Mutating a nanobody against a Nudix hydrolase domain-containing protein

Our target is a Nudix hydrolase domain-containing protein from the bacterial candidate phyla.

Here is its sequence, which may be a single domain of the protein: MEIMNTTILIIGVVKKDNQVLLRKKLPGAGPYKELWYLFGGKIELEKEAPEEIIQKTIKEQAGIDVKMTQRFGWDTEIKPNEQGVETFYLYLDTLCEYISGELKPGPGIFYLEWADIEKLREYKLNPPSKKLFRRIGYLKD

And here is our starting nanobody, numbered sequentially along the chain: QVQLQESGGGLVQPGGSLRLSCAASGSVSSILGTGWYRQPPGKQREWVATIFRDGYILYADSVKGRFAISRDNAKNTVYLQMNDLKPEDTAVYYCNAMLRPGDSWGQGTQVTVSS

This is the structural model for those sequences.
Amino acid sequence: MEIMNTTILIIGVVKKDNQVLLRKKLPGAGPYKELWYLFGGKIELEKEAPEEIIQKTIKEQAGIDVKMTQRFGWDTEIKPNEQGVETFYLYLDTLCEYISGELKPGPGIFYLEWADIEKLREYKLNPPSKKLFRRIGYLKD
Amino acid sequence: QVQLQESGGGLVQPGGSLRLSCAASGSVSSILGTGWYRQPPGKQREWVATIFRDGYILYADSVKGRFAISRDNAKNTVYLQMNDLKPEDTAVYYCNAMLRPGDSWGQGTQVTVSS
């Protein structure tokens, strides 16, 4: 069987009114420049449905209840994983609407912030998130 | 605009203690969190600890249990109490204030742990 190592991630754009939720990871060794990220969960065979995975991930990392309401499409990338193995990544991009709760940073989360969609240019977004925001029209260029 | 002034660095023996201070001035009400980073010789700057505006505190694993971050709101000053110091704690320590947008940094204070 000739298949490349594959990782499927469900990505959640968490929206409340005219804002999206962004996160910073714990600071690592290296430069002081910091990137902002969206939320993502790994989809594995024989596990929860994708919408359950992303809703649970957001609850764990941000402490809020959301509902996945829309699919924004998909994107792909080929890059080495953490073990250096060339891996095909499939990103399933979704809209997750805020329902309730107050922000509580979970494990691995340094900071959480509601960002005005109109001001997303002020955030140094990681490249996949920047690409997604351009595709869905939240970031104009 | 926020300015940061560090103090309290110096030379100390292994097992000793130091307290670093970071005094903030300017638009201090805009600070979302204040913390400490360090740059060991020949290595990249790394995060040490942060205290956020709401009082929430985070530590890097390497200093947890030995370092304590605290804040005096009346003086707009954040402290880093460093106990049980080890040679690997030798670094230039930088104060950092989280702002929107971006951050403000102090000029750094040298901590040297050597017998």

Every structure and outcome here comes from computational prediction, with no experiment behind it.

1. We begin with L58E, in the nanobody's CDR2. In the starting sequence, which is our working design, Leu58 rests against the target's Phe110. The mutant comes out far behind in the prediction. The model cannot place it reliably on the target, so we have no new contacts to inspect. The likely trouble is that an aromatic ring suits a hydrophobic neighbor, whereas glutamate would have to shed water there with no opposite charge to compensate.

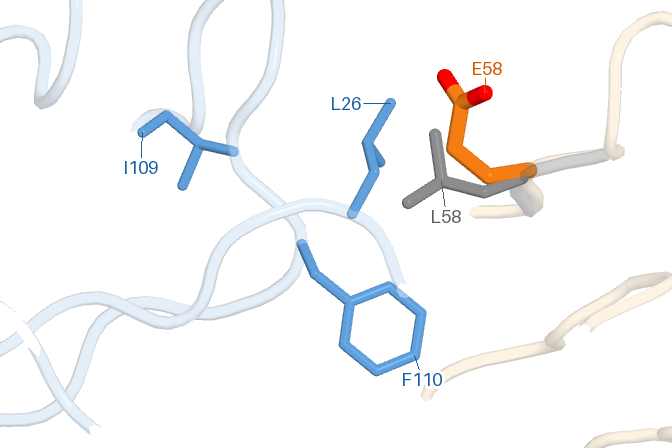
L58E is laid onto the working design's pose near target Leu26, Ile109 and Phe110, with the old side chain in gray, the new one in orange and the target's residues in blue. In every panel, a dashed line is a polar contact in that particular model; the text follows the consensus of the predictions, so the two can differ.

2. Next is M98V, in CDR3, where the binder's Met98 lies against the target's Tyr111. This design ranks far lower than the working design, and its position on the target is uncertain. Methionine is long and flexible, while valine is short and branches right beside the backbone, so it may simply fail to reach the ring.

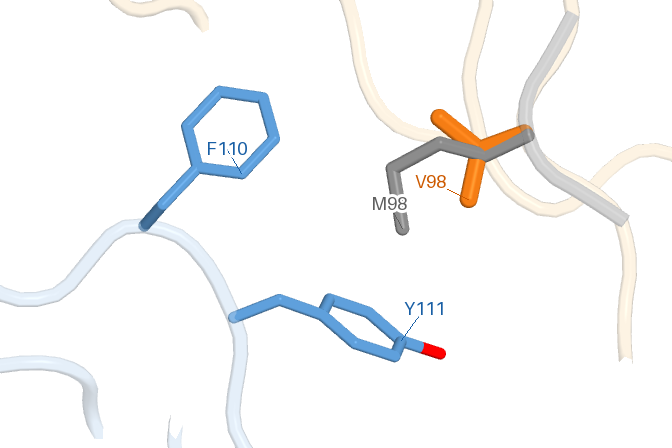
M98V is overlaid on the earlier pose, beside target Phe110 and Tyr111.

3. Back in CDR2, Y56E replaces a tyrosine that only grazes the target's Pro105. The mutation is predicted to diminish binding sharply, and no dependable complex emerges. So faint a contact does not explain so large an effect. Perhaps the tyrosine supports the shape of its own loop, or perhaps a negative charge is unwelcome here.

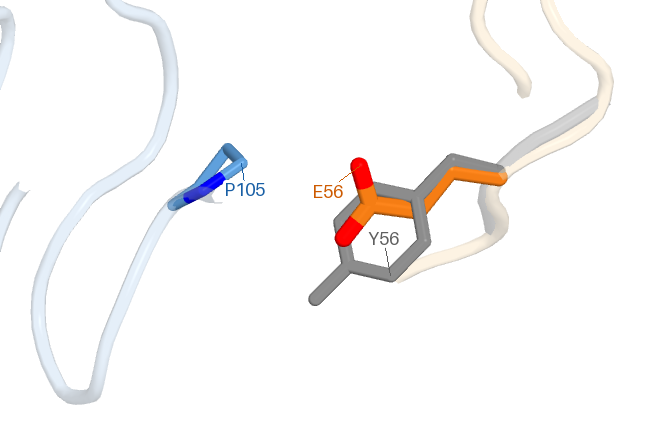
Y56E appears with target Pro105, superimposed on the working design's pose.

4. Now consider F52L. The binder's Phe52, also in CDR2, sits against two target rings, Phe110 and Tyr111, and leucine keeps the position hydrophobic. By the model, this design is much less likely to bind. We get no trustworthy arrangement of the two chains, but the result suggests that hydrophobicity alone is not enough, and that the target's aromatic pair prefers a broad, flat partner.

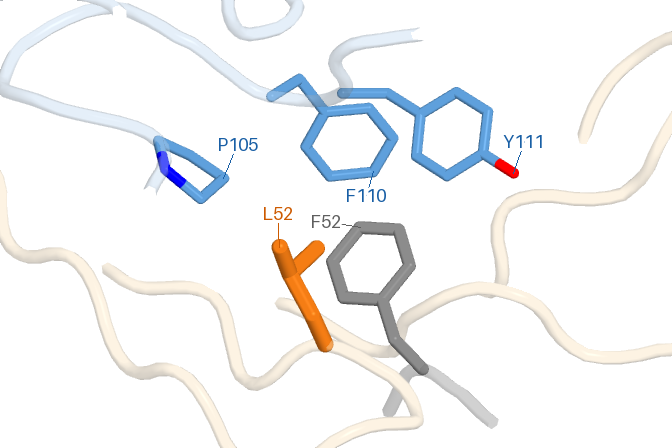
F52L is shown among target Pro105, Phe110 and Tyr111.

5. The mutation T50I changes another CDR2 neighbor of the target's Phe110, trading the hydroxyl of Thr50 for a larger hydrocarbon group. The prediction puts it far behind the working design and leaves its contacts unresolved. One reading is that there is little spare room beside the ring. Another is that the hydroxyl helps organize the binder's own surface.

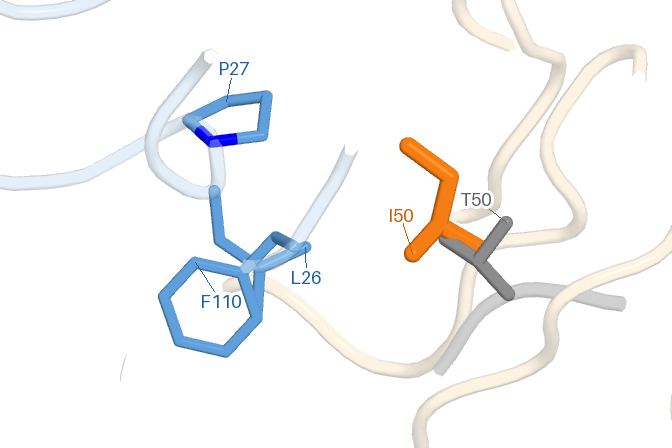
T50I is seen with target Leu26, Pro27 and Phe110.

6. In CDR3, D103N swaps an acid for an amide of about the same size. The binder's Asp103 sits close to the target's Glu34, which is also negatively charged. The design ranks much lower, with no well-defined placement on the target. The contacts we have do not account for this, since removing a like charge should ease repulsion. Presumably the aspartate contributes something that outweighs that cost.

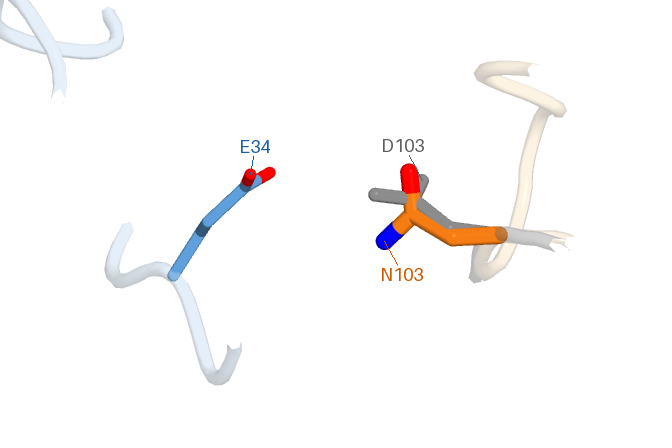
D103N is placed on the earlier pose next to target Glu34.

7. We move to CDR1 for L32W. The binder's Leu32 makes only glancing contact with the target's Tyr111 and Glu113, and tryptophan brings a much larger surface. Predicted binding is greatly diminished. The model does not settle on a complex, so we can only suppose that the rigid double ring is too large for the gap, or that it disturbs the neighboring loops.

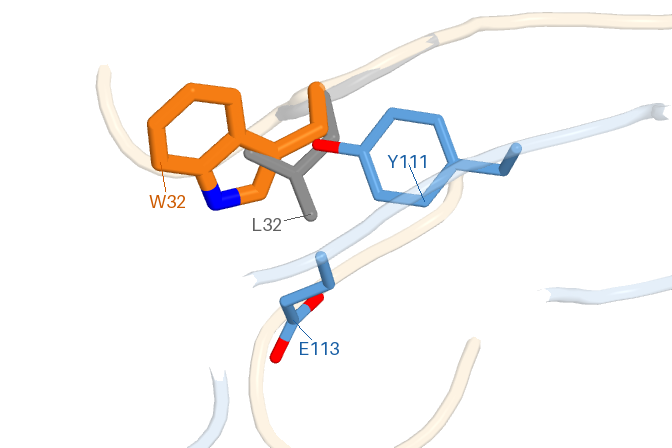
L32W is superimposed on the working design's pose, with target Tyr111 and Glu113.

8. With R100Q we return to CDR3. The binder's Arg100 forms a salt bridge with the target's Glu113 and leans on its Tyr123. This design comes out a long way behind in the prediction, and its geometry is too uncertain to read. Glutamine is polar but shorter and uncharged, so losing the salt bridge is a plausible cause.

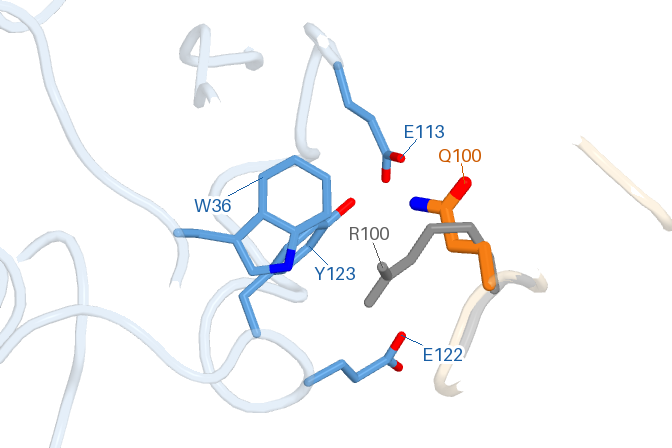
R100Q is overlaid on the earlier pose amid target Trp36, Glu113, Glu122 and Tyr123.

9. The mutation L58I revisits the CDR2 leucine that touches the target's Phe110, this time changing only where the side chain branches. The design ranks lower, though by less than the glutamate version does. Again there is no reliable view of the new contacts. Taken together, the two mutations suggest that this position depends on both hydrophobic character and leucine's particular shape.

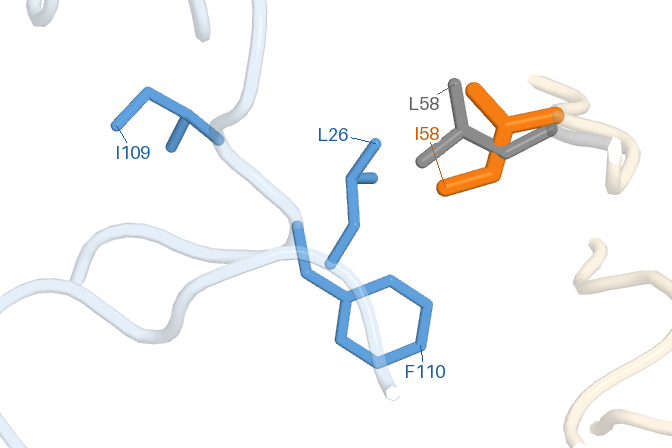
L58I is laid onto the earlier pose alongside target Leu26, Ile109 and Phe110.

10. What about M98W? This puts a large aromatic side chain where the CDR3 methionine meets the target's Tyr111. The model finds the design far less likely to bind and offers no clear way for it to dock. With both smaller valine and larger tryptophan disfavored, the site probably calls for a slender, flexible chain that can mold itself to the target.

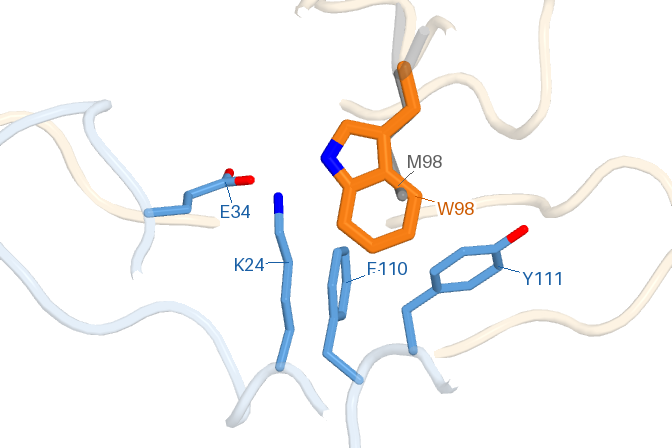
M98W is set on the working design's pose with target Lys24, Glu34, Phe110 and Tyr111.

11. In R100F, a phenyl ring replaces the CDR3 arginine that pairs with the target's Glu113 and lies along Tyr123. The mutation is predicted to diminish binding greatly, and the complex is poorly defined. A ring could in principle pack against tyrosine, but like glutamine it offers Glu113 no positive charge, which may be their shared weakness.

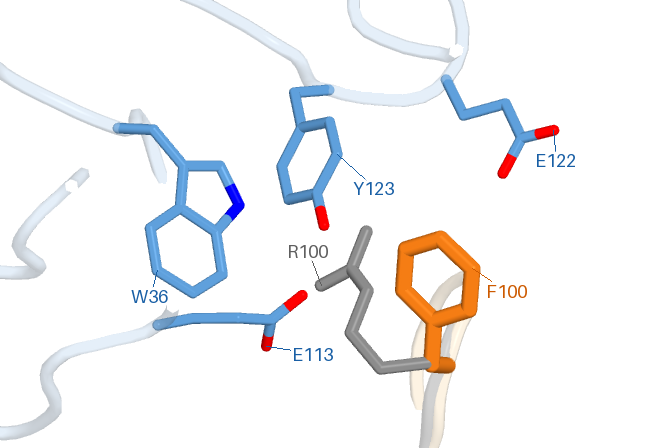
R100F is superimposed on the earlier pose near target Trp36, Glu113, Glu122 and Tyr123.

12. Next door in CDR3, L99K puts a charged side chain in place of a leucine that has no consistent contact with the target. This design comes out far ahead in the prediction and becomes the working design. Lys99 makes no lasting contact either, and the gains appear elsewhere. The binder's Leu32 now packs against target Trp36, its framework Tyr37 against target Tyr32, and its Met98 against target Lys24. The effect therefore looks indirect. Lysine may favor a loop conformation that seats the other residues better, although the contacts do not show how.

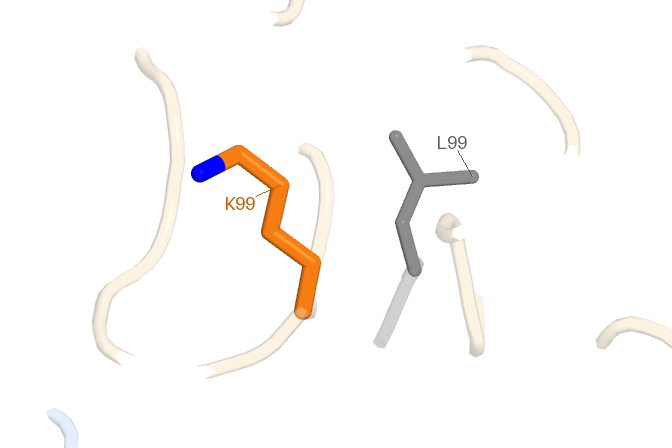
L99K is shown alone, with no target residue near enough to draw.

13. With Lys99 in place, we try T50Y, putting an aromatic ring where the CDR2 threonine meets the target's Phe110. It ranks far below the working design. Tyr50 still touches Phe110, and the binder's Arg100 gains a hydrogen bond to target Tyr123, but the binder's Met98 loses the contact it has with Phe110 in the working design. Since isoleucine also falls far behind here, a reasonable inference is that extra bulk upsets the packing around that ring.

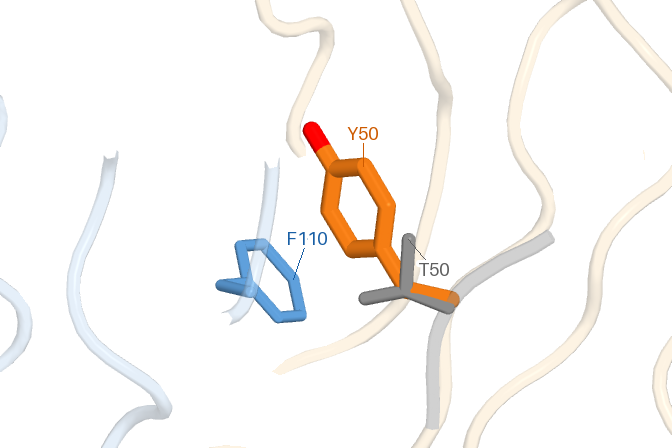
T50Y is pictured beside target Phe110.

14. The mutation P101A changes a CDR3 proline that just brushes the target's Glu122 and Lys124. It is predicted to boost binding, and we carry it forward with L99K in the working design. Ala101 makes a backbone-to-backbone hydrogen bond with Glu122. Its neighbor Arg100 gives up a salt bridge to Glu122 but gains hydrogen bonds to the target: one involving backbone at Trp36, one to Tyr123, and a backbone-to-backbone bond with Lys124. Proline has no amide hydrogen and restricts the chain, so alanine probably frees this stretch to pair with the target's main chain.

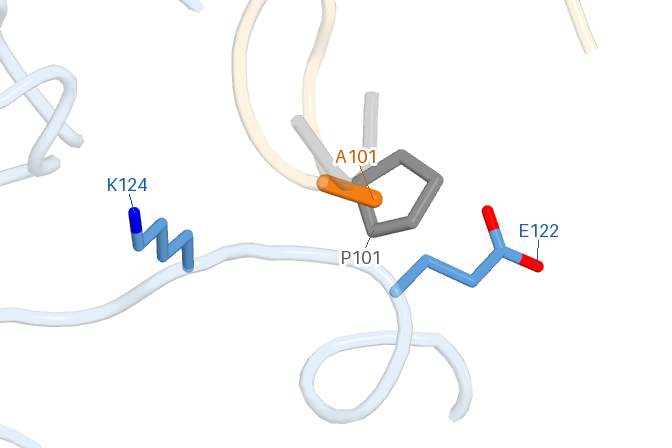
P101A is drawn with target Glu122 and Lys124.

15. Now we take D103T. In the current working design, CDR3's Asp103 packs against the target's Tyr32 and Glu34, hydrogen bonds to Tyr32, and has a backbone hydrogen bond with Glu34 despite their like charges. By the model, the mutant is less likely to bind. Thr103 keeps only a faint touch on Glu34. The binder also loses the hydrogen bonds from Trp105 to target Glu34 and from Ala101 to target Glu122, although Arg100 regains its salt bridge with Glu122. Aspartate seems to anchor a polar network that threonine cannot sustain.

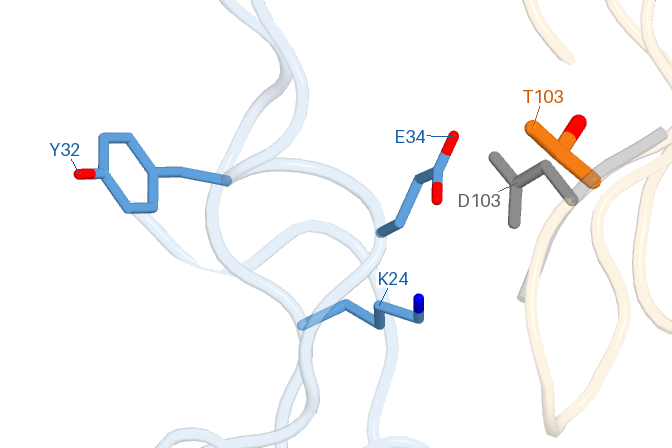
D103T appears among target Lys24, Tyr32 and Glu34.

16. At the same position, D103V puts a purely hydrophobic side chain in place of the aspartate that bonds with target Tyr32 and Glu34. It falls far behind the working design in the prediction. Val103 rests against Glu34 but makes neither hydrogen bond. The binder's Trp105 loses its hold on target Tyr32 and Glu34, and its Leu32 comes away from target Tyr111, while its Arg100 gains packing and a salt bridge with target Glu122. Asparagine, threonine and valine all remove the like charge and all rank lower, which points to a need for the carboxylate itself.

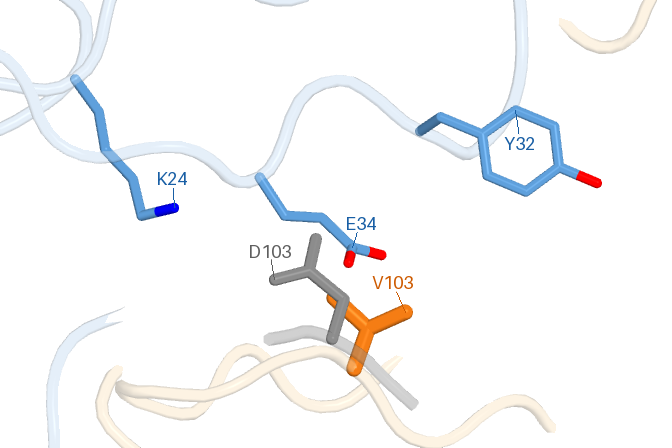
D103V is shown with target Lys24, Tyr32 and Glu34.

17. The mutation R100Y replaces the CDR3 arginine with a ring that carries a hydroxyl. Here Arg100 has its salt bridge to target Glu113, packing and a hydrogen bond with Tyr123, and backbone hydrogen bonds with Trp36 and Lys124. The design ranks lower, so arginine stays. Tyr100 preserves the backbone bonds and the packing on Tyr123, and it both touches and hydrogen bonds to Glu113. What it lacks is the salt bridge and the hydrogen bond to Tyr123. As with glutamine and phenylalanine, a neutral side chain apparently cannot stand in for the charge pair.

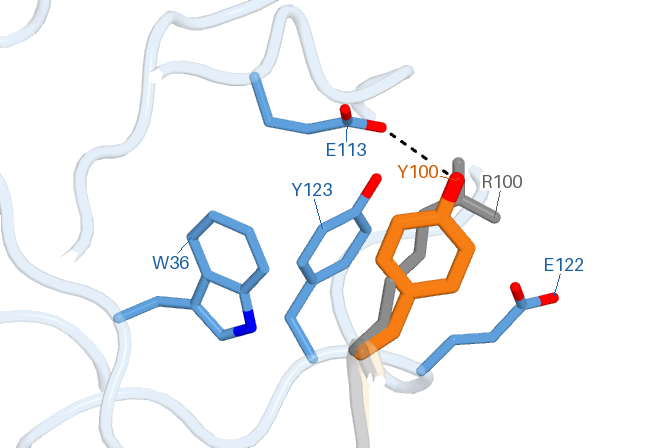
R100Y is seen amid target Trp36, Glu113, Glu122 and Tyr123.

The best design overall carries L99K and P101A. It ranks far higher than the start, and the model is confident in its interface.

Here is its sequence: QVQLQESGGGLVQPGGSLRLSCAASGSVSSILGTGWYRQPPGKQREWVATIFRDGYILYADSVKGRFAISRDNAKNTVYLQMNDLKPEDTAVYYCNAMKRAGDSWGQGTQVTVSS

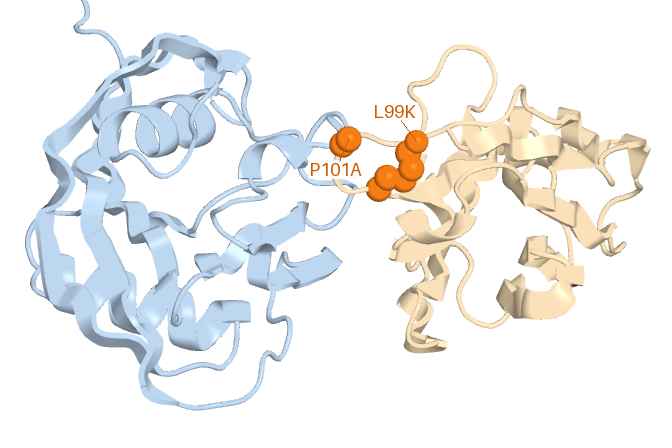
The whole final complex shows the target in pale blue and the binder in pale orange, with the side chains from L99K and P101A as orange spheres.

So what does this target want from a binder? The predictions favor a closely fitted, mostly hydrophobic surface around its Phe110 and Tyr111. The binder supplies aromatic rings at Trp47 and Phe52, leucines at 32 and 58, a flexible Met98 and a small Thr50. They also favor two charged residues in CDR3: arginine at 100, paired with target Glu113, and aspartate at 103, bonded to target Tyr32 and Glu34. The binder's framework Tyr37 and Trp105 cover target Tyr32 as well, though they, like Trp47, are untested by mutation.

Within CDR3, the model prefers lysine to leucine at 99, even without a direct contact, and alanine to proline at 101, where the backbone can bond to target Glu122. It argues against extra bulk at binder positions 32, 50 and 98, smaller or reshaped hydrophobic side chains at 52, 58 and 98, and glutamate at 56 or 58. It also argues against neutralizing Arg100 or Asp103, even though that aspartate sits beside a like charge.